# Shaping a minibinder against a bacterial DUF86 protein

The target was a DUF86 domain-containing protein from bacteria.

Target sequence: MQPDQRDAAYLWDMLDSARAVKQLSSGLDFTQYSNDRRTQLAVERSLEIIGEAAGRVSASFRSDHPEIPWRQIIGQRNVLIHEYGEIKQERIWKAVRDNIPQLVELLKPHV

Starting binder sequence: MKKLTKRQLNDLLDEAFPNDAWAQSLLLDILLKKGVIKNMKADDELSEENIEYFIKAFEKRVKEYKKEKQ

Folding the sequences together gives this model.
């Protein structure tokens, strides 16, 4: 029973941070984003939180909810922290535009 | 054996998984865990052994990705 309670907190962290990414990027295009280092850093940190929390969600919850792309989410965080100094902002922006809004909708039922 | 730089590797990811950052990140994570692209700059070349690993991993992910998109 304790793992279920911990999953809820990690799922909440994922959703909260995904919503923050949506707000930080709202109304921007890639040119504006690529020239705004403060927003880039805030987005990067939020994506790291999402991936870290996803990695802490129980294996049973992850296997029960394959509609959430766990491996891709966790992999993105690993790319961010291991490609230090050469983060490809185009790849980040595509995730922000295409993946994060869908993730918000996928997480809502579980929070 | 053909040379392959990290820049060319990223171009292949953009071609095979267009506009799908998470699909690209999944393969990049696999390559990082194997040490294929660790500490590489854009024009650094992969070793012959790492090119062979990349090709196998890339082909596998492309096949999985096409099934996921059908």
């Amino acid at each position: 029973m304790q793992p279920d309670q911990r999953d809820a907190a990690y799922l909440w962290d994922m959703l909260d941070s995904a919503r923050a990414v949506k707000q930080l990027s709202s109304g921007l295009d890639f040119t504006q984003y690529s020239n705004d280092r403060r927003t880039q850093l805030a987005v990067e940190r939020s994506l790291e939180i999402i991936g870290e929390a996803a990695g802490r969600v129980s294996a049973s919850f992850r296997s029960d909810h394959p509609e959430i792309p766990w491996r891709q989410i966790i992999g993105q965080r690993n790319v961010l922290i291991h490609e230090y100094g050469e983060i490809k902002q185009e790849r980040i922006w595509k995730a922000v535009r295409d993946n994060i809004p869908q993730l918000v909708e996928l997480l809502k039922p579980h929070v | 054996m053909k040379k392959l730089t990290k820049r060319q590797l990223n171009d292949l990811l953009d071609e095979a998984f267009p506009n799908d950052a998470w699909a690209q990140s999944l393969l990049l994570d696999i390559l990082l865990k194997k040490g294929v692209i660790k500490n590489m700059k854009a024009d650094d070349e992969l070793s012959e052994e790492n090119i062979e690993y990349f090709i196998k991993a890339f082909e596998k992910r492309v096949k999985e990705y096409k099934k996921e998109k059908q």

Every structure, and the effect of every change, was computed rather than measured.

## Helix 2 and its surroundings

The first mutant combined L13→E, L26→F and K41→E, and it was predicted to bind more loosely than the starting design, which remained the baseline. The binder's L26, in helix 2, had rested against target R71 and Q72, while L13 only grazed target R91 and K41 had no lasting contact. The mutant could not be placed reliably. A bulky ring at 26 may have fitted poorly, but the three swaps could not be judged separately.

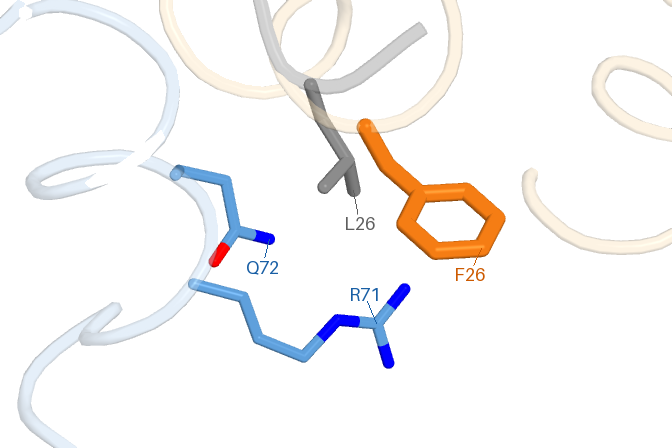
L26→F beside target R71 and Q72, with the old side chain in gray, the new one in orange and target residues in blue. Dashes in these pictures mark polar contacts in a single prediction; only those that persist from model to model count as bonds in the text.

Per the model, A21→K probably lowered affinity sharply. The alanine's methyl group had nestled against target R91, K94 and A95, and with lysine no convincing complex emerged. A long, positive side chain plausibly suffered both from crowding and from the positive charges around it.

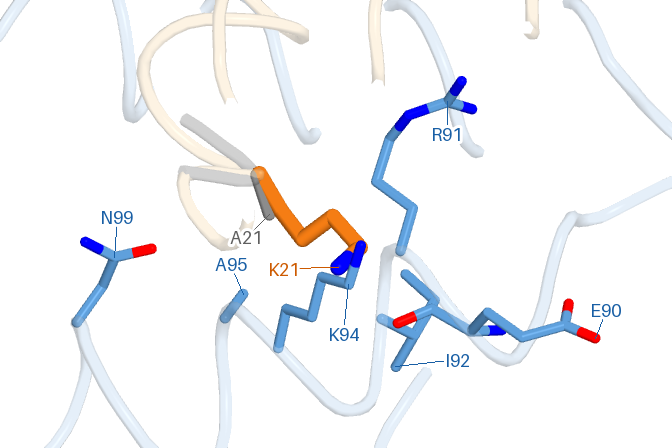
A21→K laid onto the earlier design's pose, near target R91, K94, A95 and N99.

Here was the call for K33→Q: predicted binding was up, and this mutant became the baseline. Lysine and glutamine each only brushed target N78. The swap removed a positive charge at the edge of the interface, but the contacts did not explain the gain.

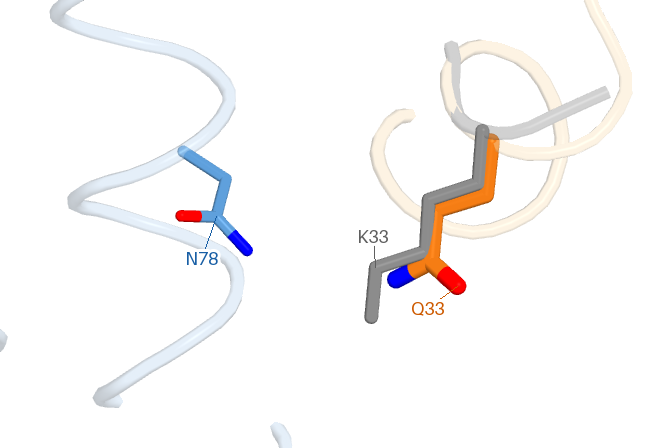
K33→Q beside target N78.

It was W22→F that was evaluated next, and the resulting binder was predicted to be far looser than the baseline. Tryptophan had filled a pocket lined by target P69, Q72, I73, Q76, N99 and L103, and had hydrogen-bonded to Q76. Phenylalanine offered a smaller ring with no hydrogen-bond donor, which may be why its placement became uncertain.

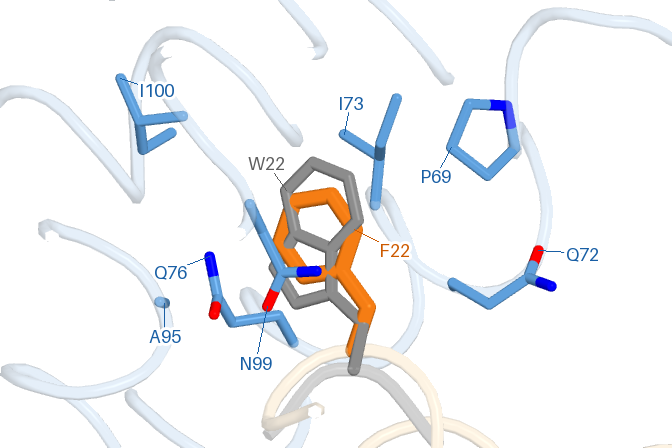
W22→F among target residues including P69, I73, Q76 and N99.

According to the model, L28→E probably cost a great deal of affinity. Leucine had lain against target V79 and R91. Glutamate kept the V79 contact and formed a salt bridge with R91, while binder Q24 came to lean on that arginine and binder N10 lost its hydrogen bond to it. The new charge pair apparently could not repay the cost of taking a carboxylate out of water and disturbing its neighbours.

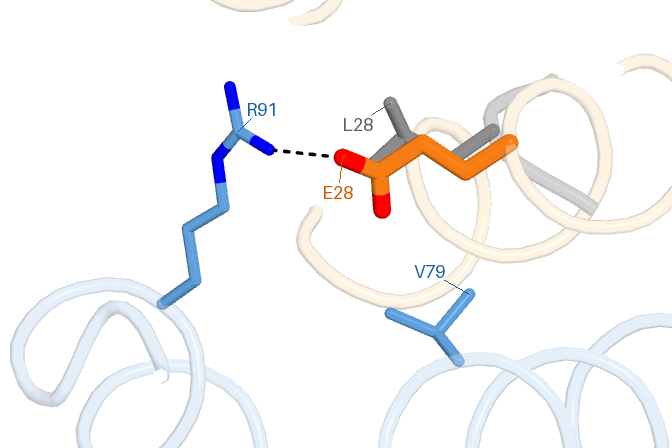
L28→E beside target V79 and R91.

The call for A21→K, Q24→F and L26→V together was that predicted binding fell steeply. In the baseline, A21 sat against target R91, K94 and A95, Q24 hydrogen-bonded to target R91, and L26 met target R71 and Q72. The mutant had no trustworthy bound structure. Since A21→K had been very damaging alone, little could be learned about its companions.

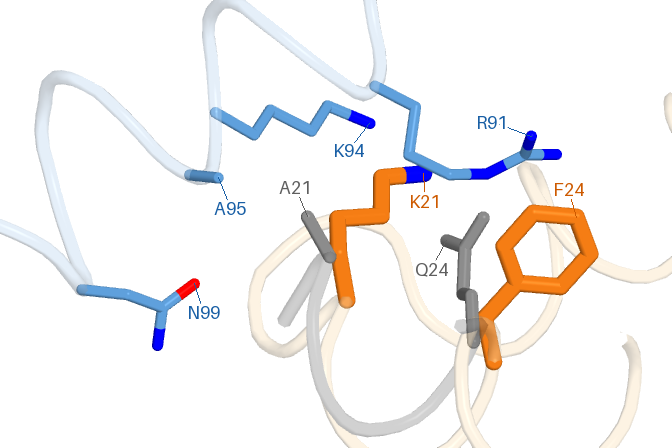
A21→K and Q24→F laid onto the earlier design's pose, with target R91, K94, A95 and N99.

With L28→M under evaluation, the binder was predicted to hold more loosely than the baseline. Methionine still touched target V79 but gave up leucine's packing against target R91, which binder Q24 picked up. The loss was milder than with glutamate, suggesting that this site preferred a nonpolar side chain, and leucine's branched shape in particular.

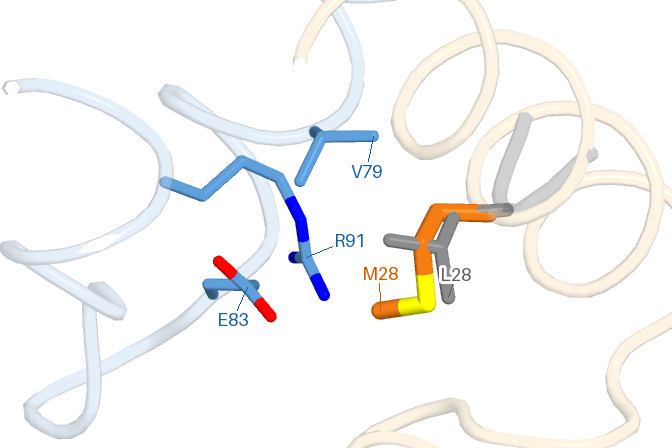
L28→M with target V79, E83 and R91.

Per the model, L26→K probably weakened binding greatly. Leucine's contacts with target R71 and Q72 gave way to a complex too uncertain to interpret. A likely reason was that the swap replaced nonpolar packing with a positive charge next to an arginine.

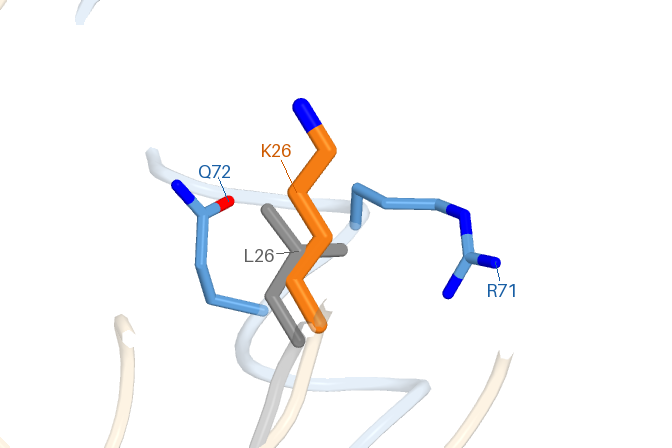
L26→K beside target R71 and Q72.

## Around the loop into helix 2

Here was the call for D14→S, A21→S and D29→N: predicted binding was far down. Binder position 14 traded a salt bridge with target K88 for a hydrogen bond to K94. Binder S21 stayed against target K94 and A95 and hydrogen-bonded to the backbone of R91, while the backbones of binder residues 21 and 22 bonded to target N99. Binder N29 kept aspartate's contacts with target G75 and N78. New hydrogen bonds thus guaranteed nothing. Removing negative charges opposite a lysine- and arginine-rich surface may have mattered more, though no swap was isolated.

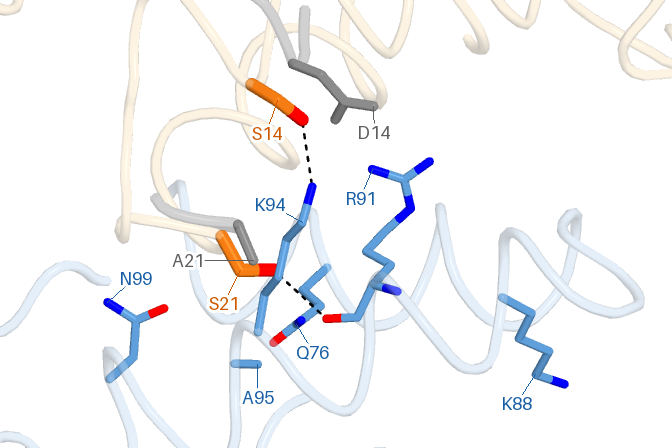
A21→S and D14→S with target residues including K88, R91, K94 and N99.

It was D20→A that came next, and the mutant was predicted to be a much looser binder than the baseline. This loop aspartate had only skimmed target N99, yet without it the binder could not be positioned with confidence. So faint a contact hardly explained the loss. Aspartates often cap the start of a helix, and this one may have steadied helix 2.

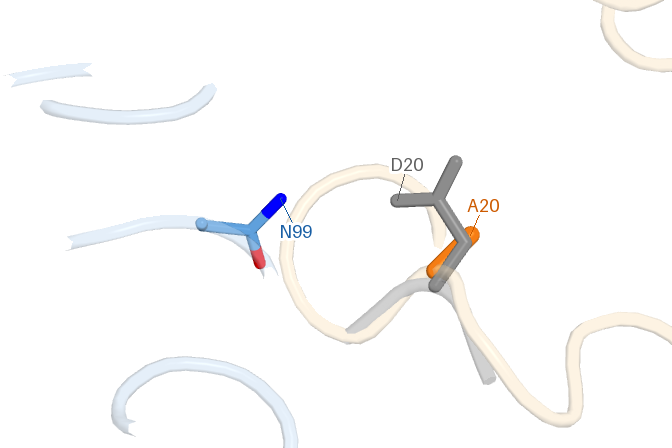
D20→A beside target N99.

By the model's estimate, A21→H probably reduced affinity severely. Alanine's snug seat against target R91, K94 and A95 was replaced by no dependable arrangement at all. Because the mostly neutral histidine fared as badly as lysine, size seemed the common problem.

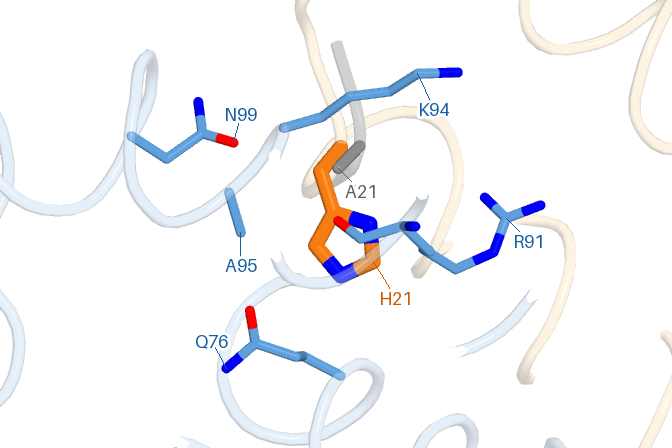
A21→H among target Q76, R91, K94, A95 and N99.

For A23→G, the call was that predicted binding rose, and the swap joined the baseline. Neither residue made steady contact with the target, but the backbone of binder P18 gained a hydrogen bond to target K94. Glycine usually destabilizes a helix, but here it may have let the preceding loop settle closer to the target.

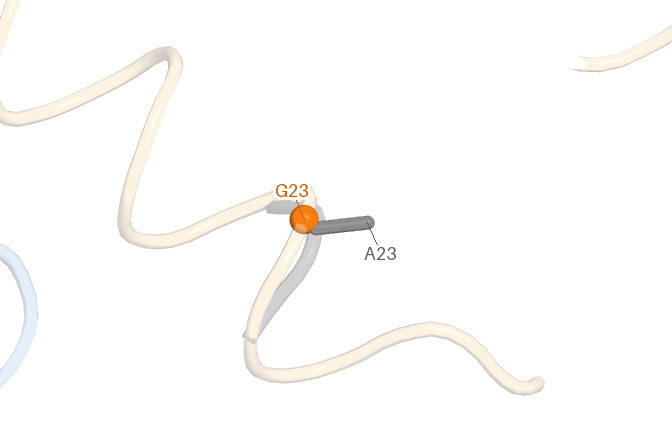
A23→G, with no target residue close enough to be drawn.

The next mutant carried P18→L, L26→M and K41→L, and it was predicted to bind far more loosely than the baseline. P18 had made that backbone bond to target K94, L26 had leaned on target R71 and Q72, and K41 had just reached target E86. No clear binding mode remained. Losing proline's rigidity or leucine's shape could each have contributed.

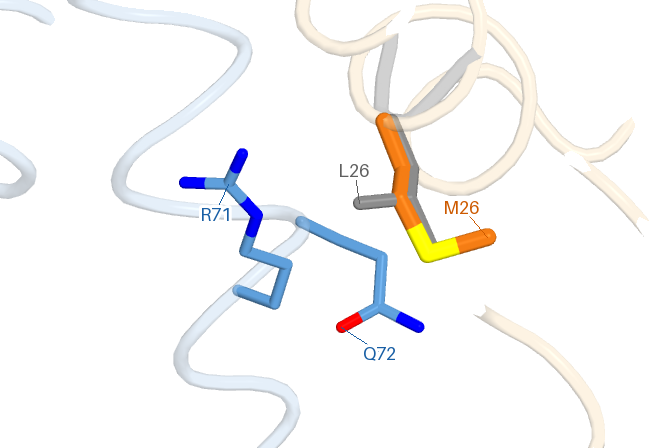
L26→M beside target R71 and Q72.

## The aromatic pocket and the flanking helices

Per the model, W22→F, tried again on the baseline containing G23, probably lowered affinity by a wide margin. Tryptophan had held its earlier pocket contacts, including the hydrogen bond to target Q76, and now also touched target A95. The phenylalanine mutant again could not be placed reliably, consistent with a binder that depended heavily on the larger ring.

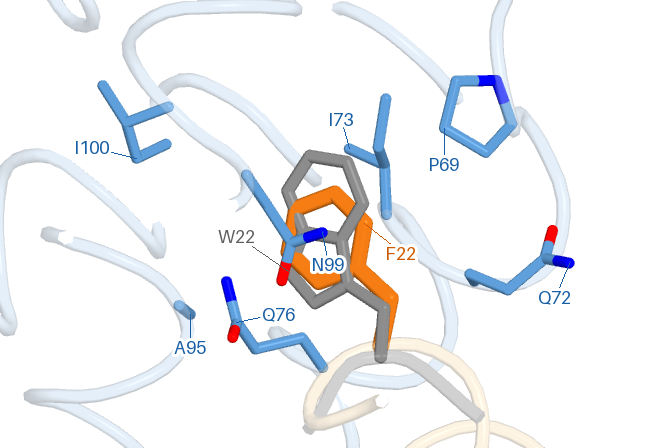
W22→F with target residues including P69, I73, Q76, A95 and N99.

Here was the call for F58→L: predicted binding was about flat, and the baseline kept F58. Neither side chain at this helix 3 position engaged the target in a lasting way, and one nonpolar residue seemed to stand in adequately for the other.

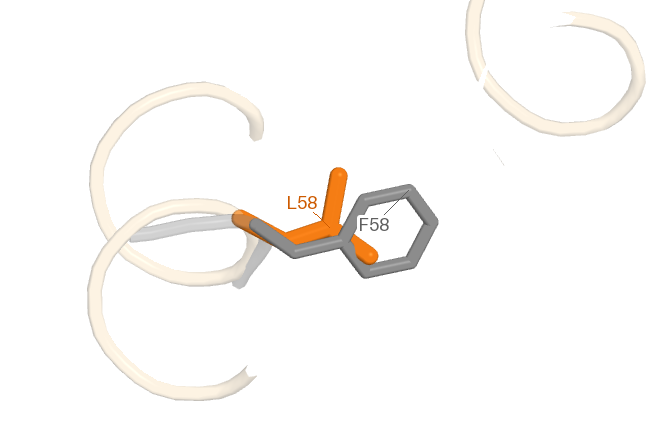
F58→L, with no target residue near enough to be shown.

It was the set K6→Y, W22→F and N50→D that was evaluated next, and the result was predicted to bind more tightly, becoming the baseline. In helix 1, K6 had only grazed target H82 and E83, whereas Y6 lay against target E83 and I87 and hydrogen-bonded to E83 and R91. Binder F22 stayed in the pocket, losing the hydrogen bond to target Q76 and the contacts with Q72 and A95, but bonding through its backbone to target N99. Binder position 50 had no steady contact before or after.

Elsewhere, binder R7 gained salt bridges with target E86 and E90, and binder D14 switched from target K88 to K94. Binder P18 lost its bond to target K94, and binder A21 its packing against target R91. Since W22→F alone had twice been costly, a firmer hold by helix 1 plausibly made the smaller ring acceptable, although no single swap could be credited.

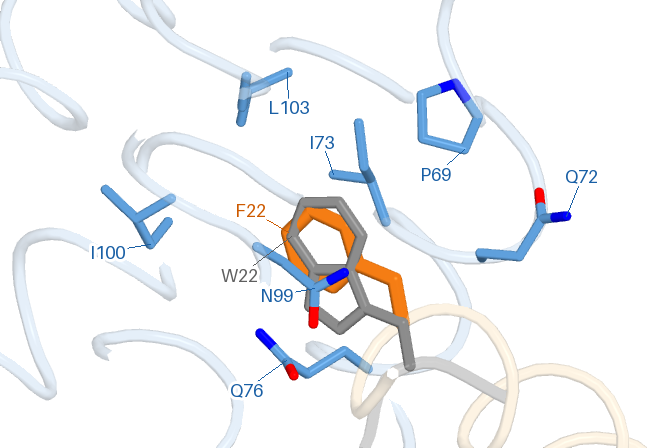
W22→F with target residues including P69, I73, Q76, N99 and L103.

In the model, R61→Y probably left affinity about unchanged, and it was not carried forward. The helix 3 arginine had no stable target contact, and tyrosine merely brushed target Q72, while binder L32 lost its packing against target N78. These peripheral changes apparently mattered little or cancelled out.

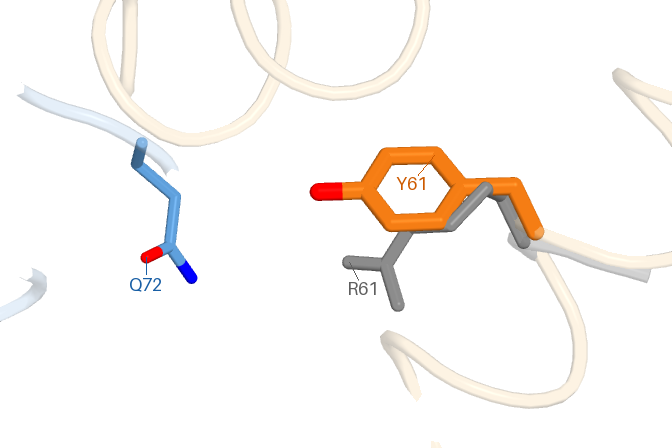
R61→Y beside target Q72.

The call for Q33→D was that predicted binding dropped sharply. Glutamine had no persistent target contact in this baseline, yet the aspartate mutant yielded no credible complex, so direct contacts gave no explanation. Aspartate favors helices less than glutamine or lysine does, and here it may also have repelled binder D29, one turn away.

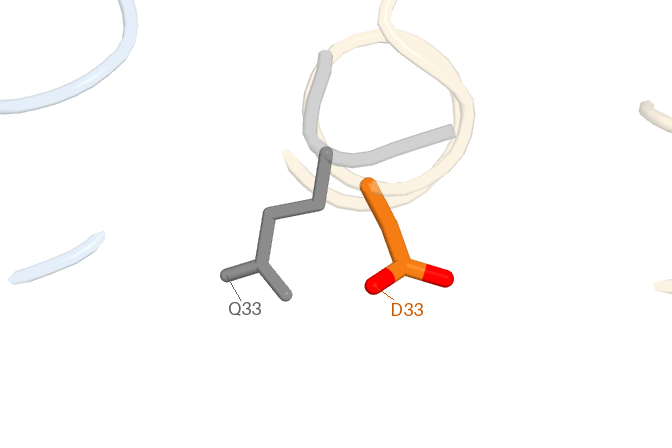
Q33→D laid onto the earlier design's pose, with no target residue close enough to be drawn.

When N10→F, D14→E and F22→W were evaluated together, the binder was predicted to be far looser than the baseline. Binder F10 replaced a hydrogen bond to target R91 with packing against I87 and R91. Binder E14 kept the salt bridge to target K94, and W22 added contacts with target A95 and I100. Binder S25 gained a hydrogen bond to target R91, but Y6 lost its own, R7 lost its bridge to target E86, and A21 lost its backbone bond to target N99. The added bulk may have disrupted this polar network, though the responsible swap was unclear.

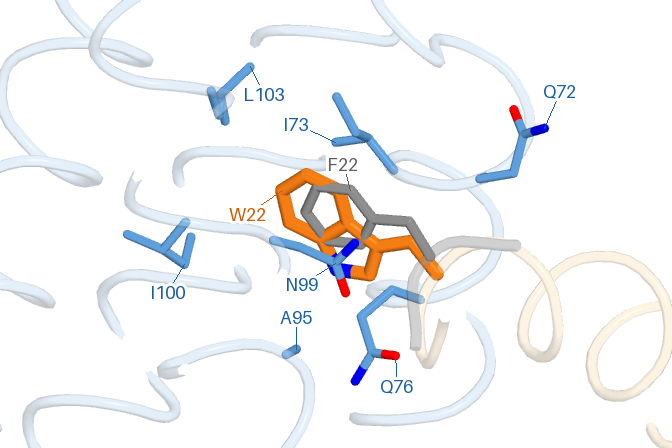
F22→W among target residues including I73, Q76, A95, I100 and L103.

## What this target wants from a binder

The best design carried K6→Y, W22→F, A23→G, K33→Q and N50→D. It was predicted to bind far better than the start, with a confidently modelled interface.

Final binder sequence: MKKLTYRQLNDLLDEAFPNDAFGQSLLLDILLQKGVIKNMKADDELSEEDIEYFIKAFEKRVKEYKKEKQ

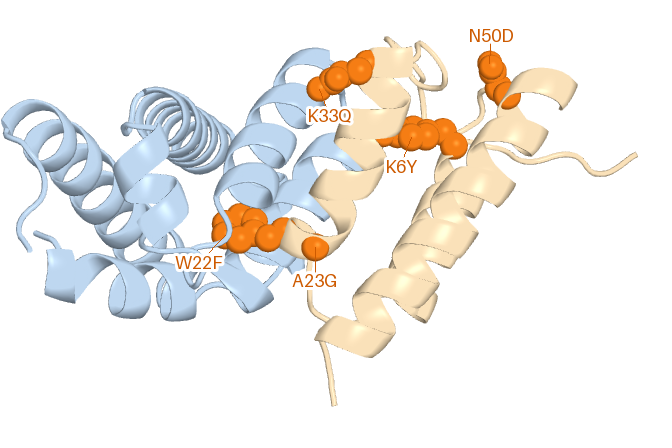
The whole final complex, with the target in pale blue, the binder in pale orange and the side chains that differ from the start as orange spheres.

The predictions favored a closely fitted face on binder helix 2: a tiny alanine at 21 against target K94 and A95, an aromatic ring at 22 in the pocket around target I73 and L103, leucine at 26 against target R71 and Q72, and leucine at 28 against target V79 and R91. Tryptophan was preferred when position 22 alone was varied, and phenylalanine succeeded only alongside Y6 and D50. Binder D29 and L32 extended this face to target N78, though neither was tested alone.

On helix 1, the favored design offered polar partners: Y6 and N10 hydrogen-bonded to target R91, a positive R7 met target E86 and E90, and a negative D14 met target K94. The predictions also favored binder D20, G23 and Q33, despite their having little direct contact.

They argued against bulk at binder position 21, lysine at 26, glutamate or methionine at 28, alanine at 20 and aspartate at 33. An added salt bridge or hydrogen bond did not by itself improve predicted binding, and it had to be weighed against the contacts it displaced.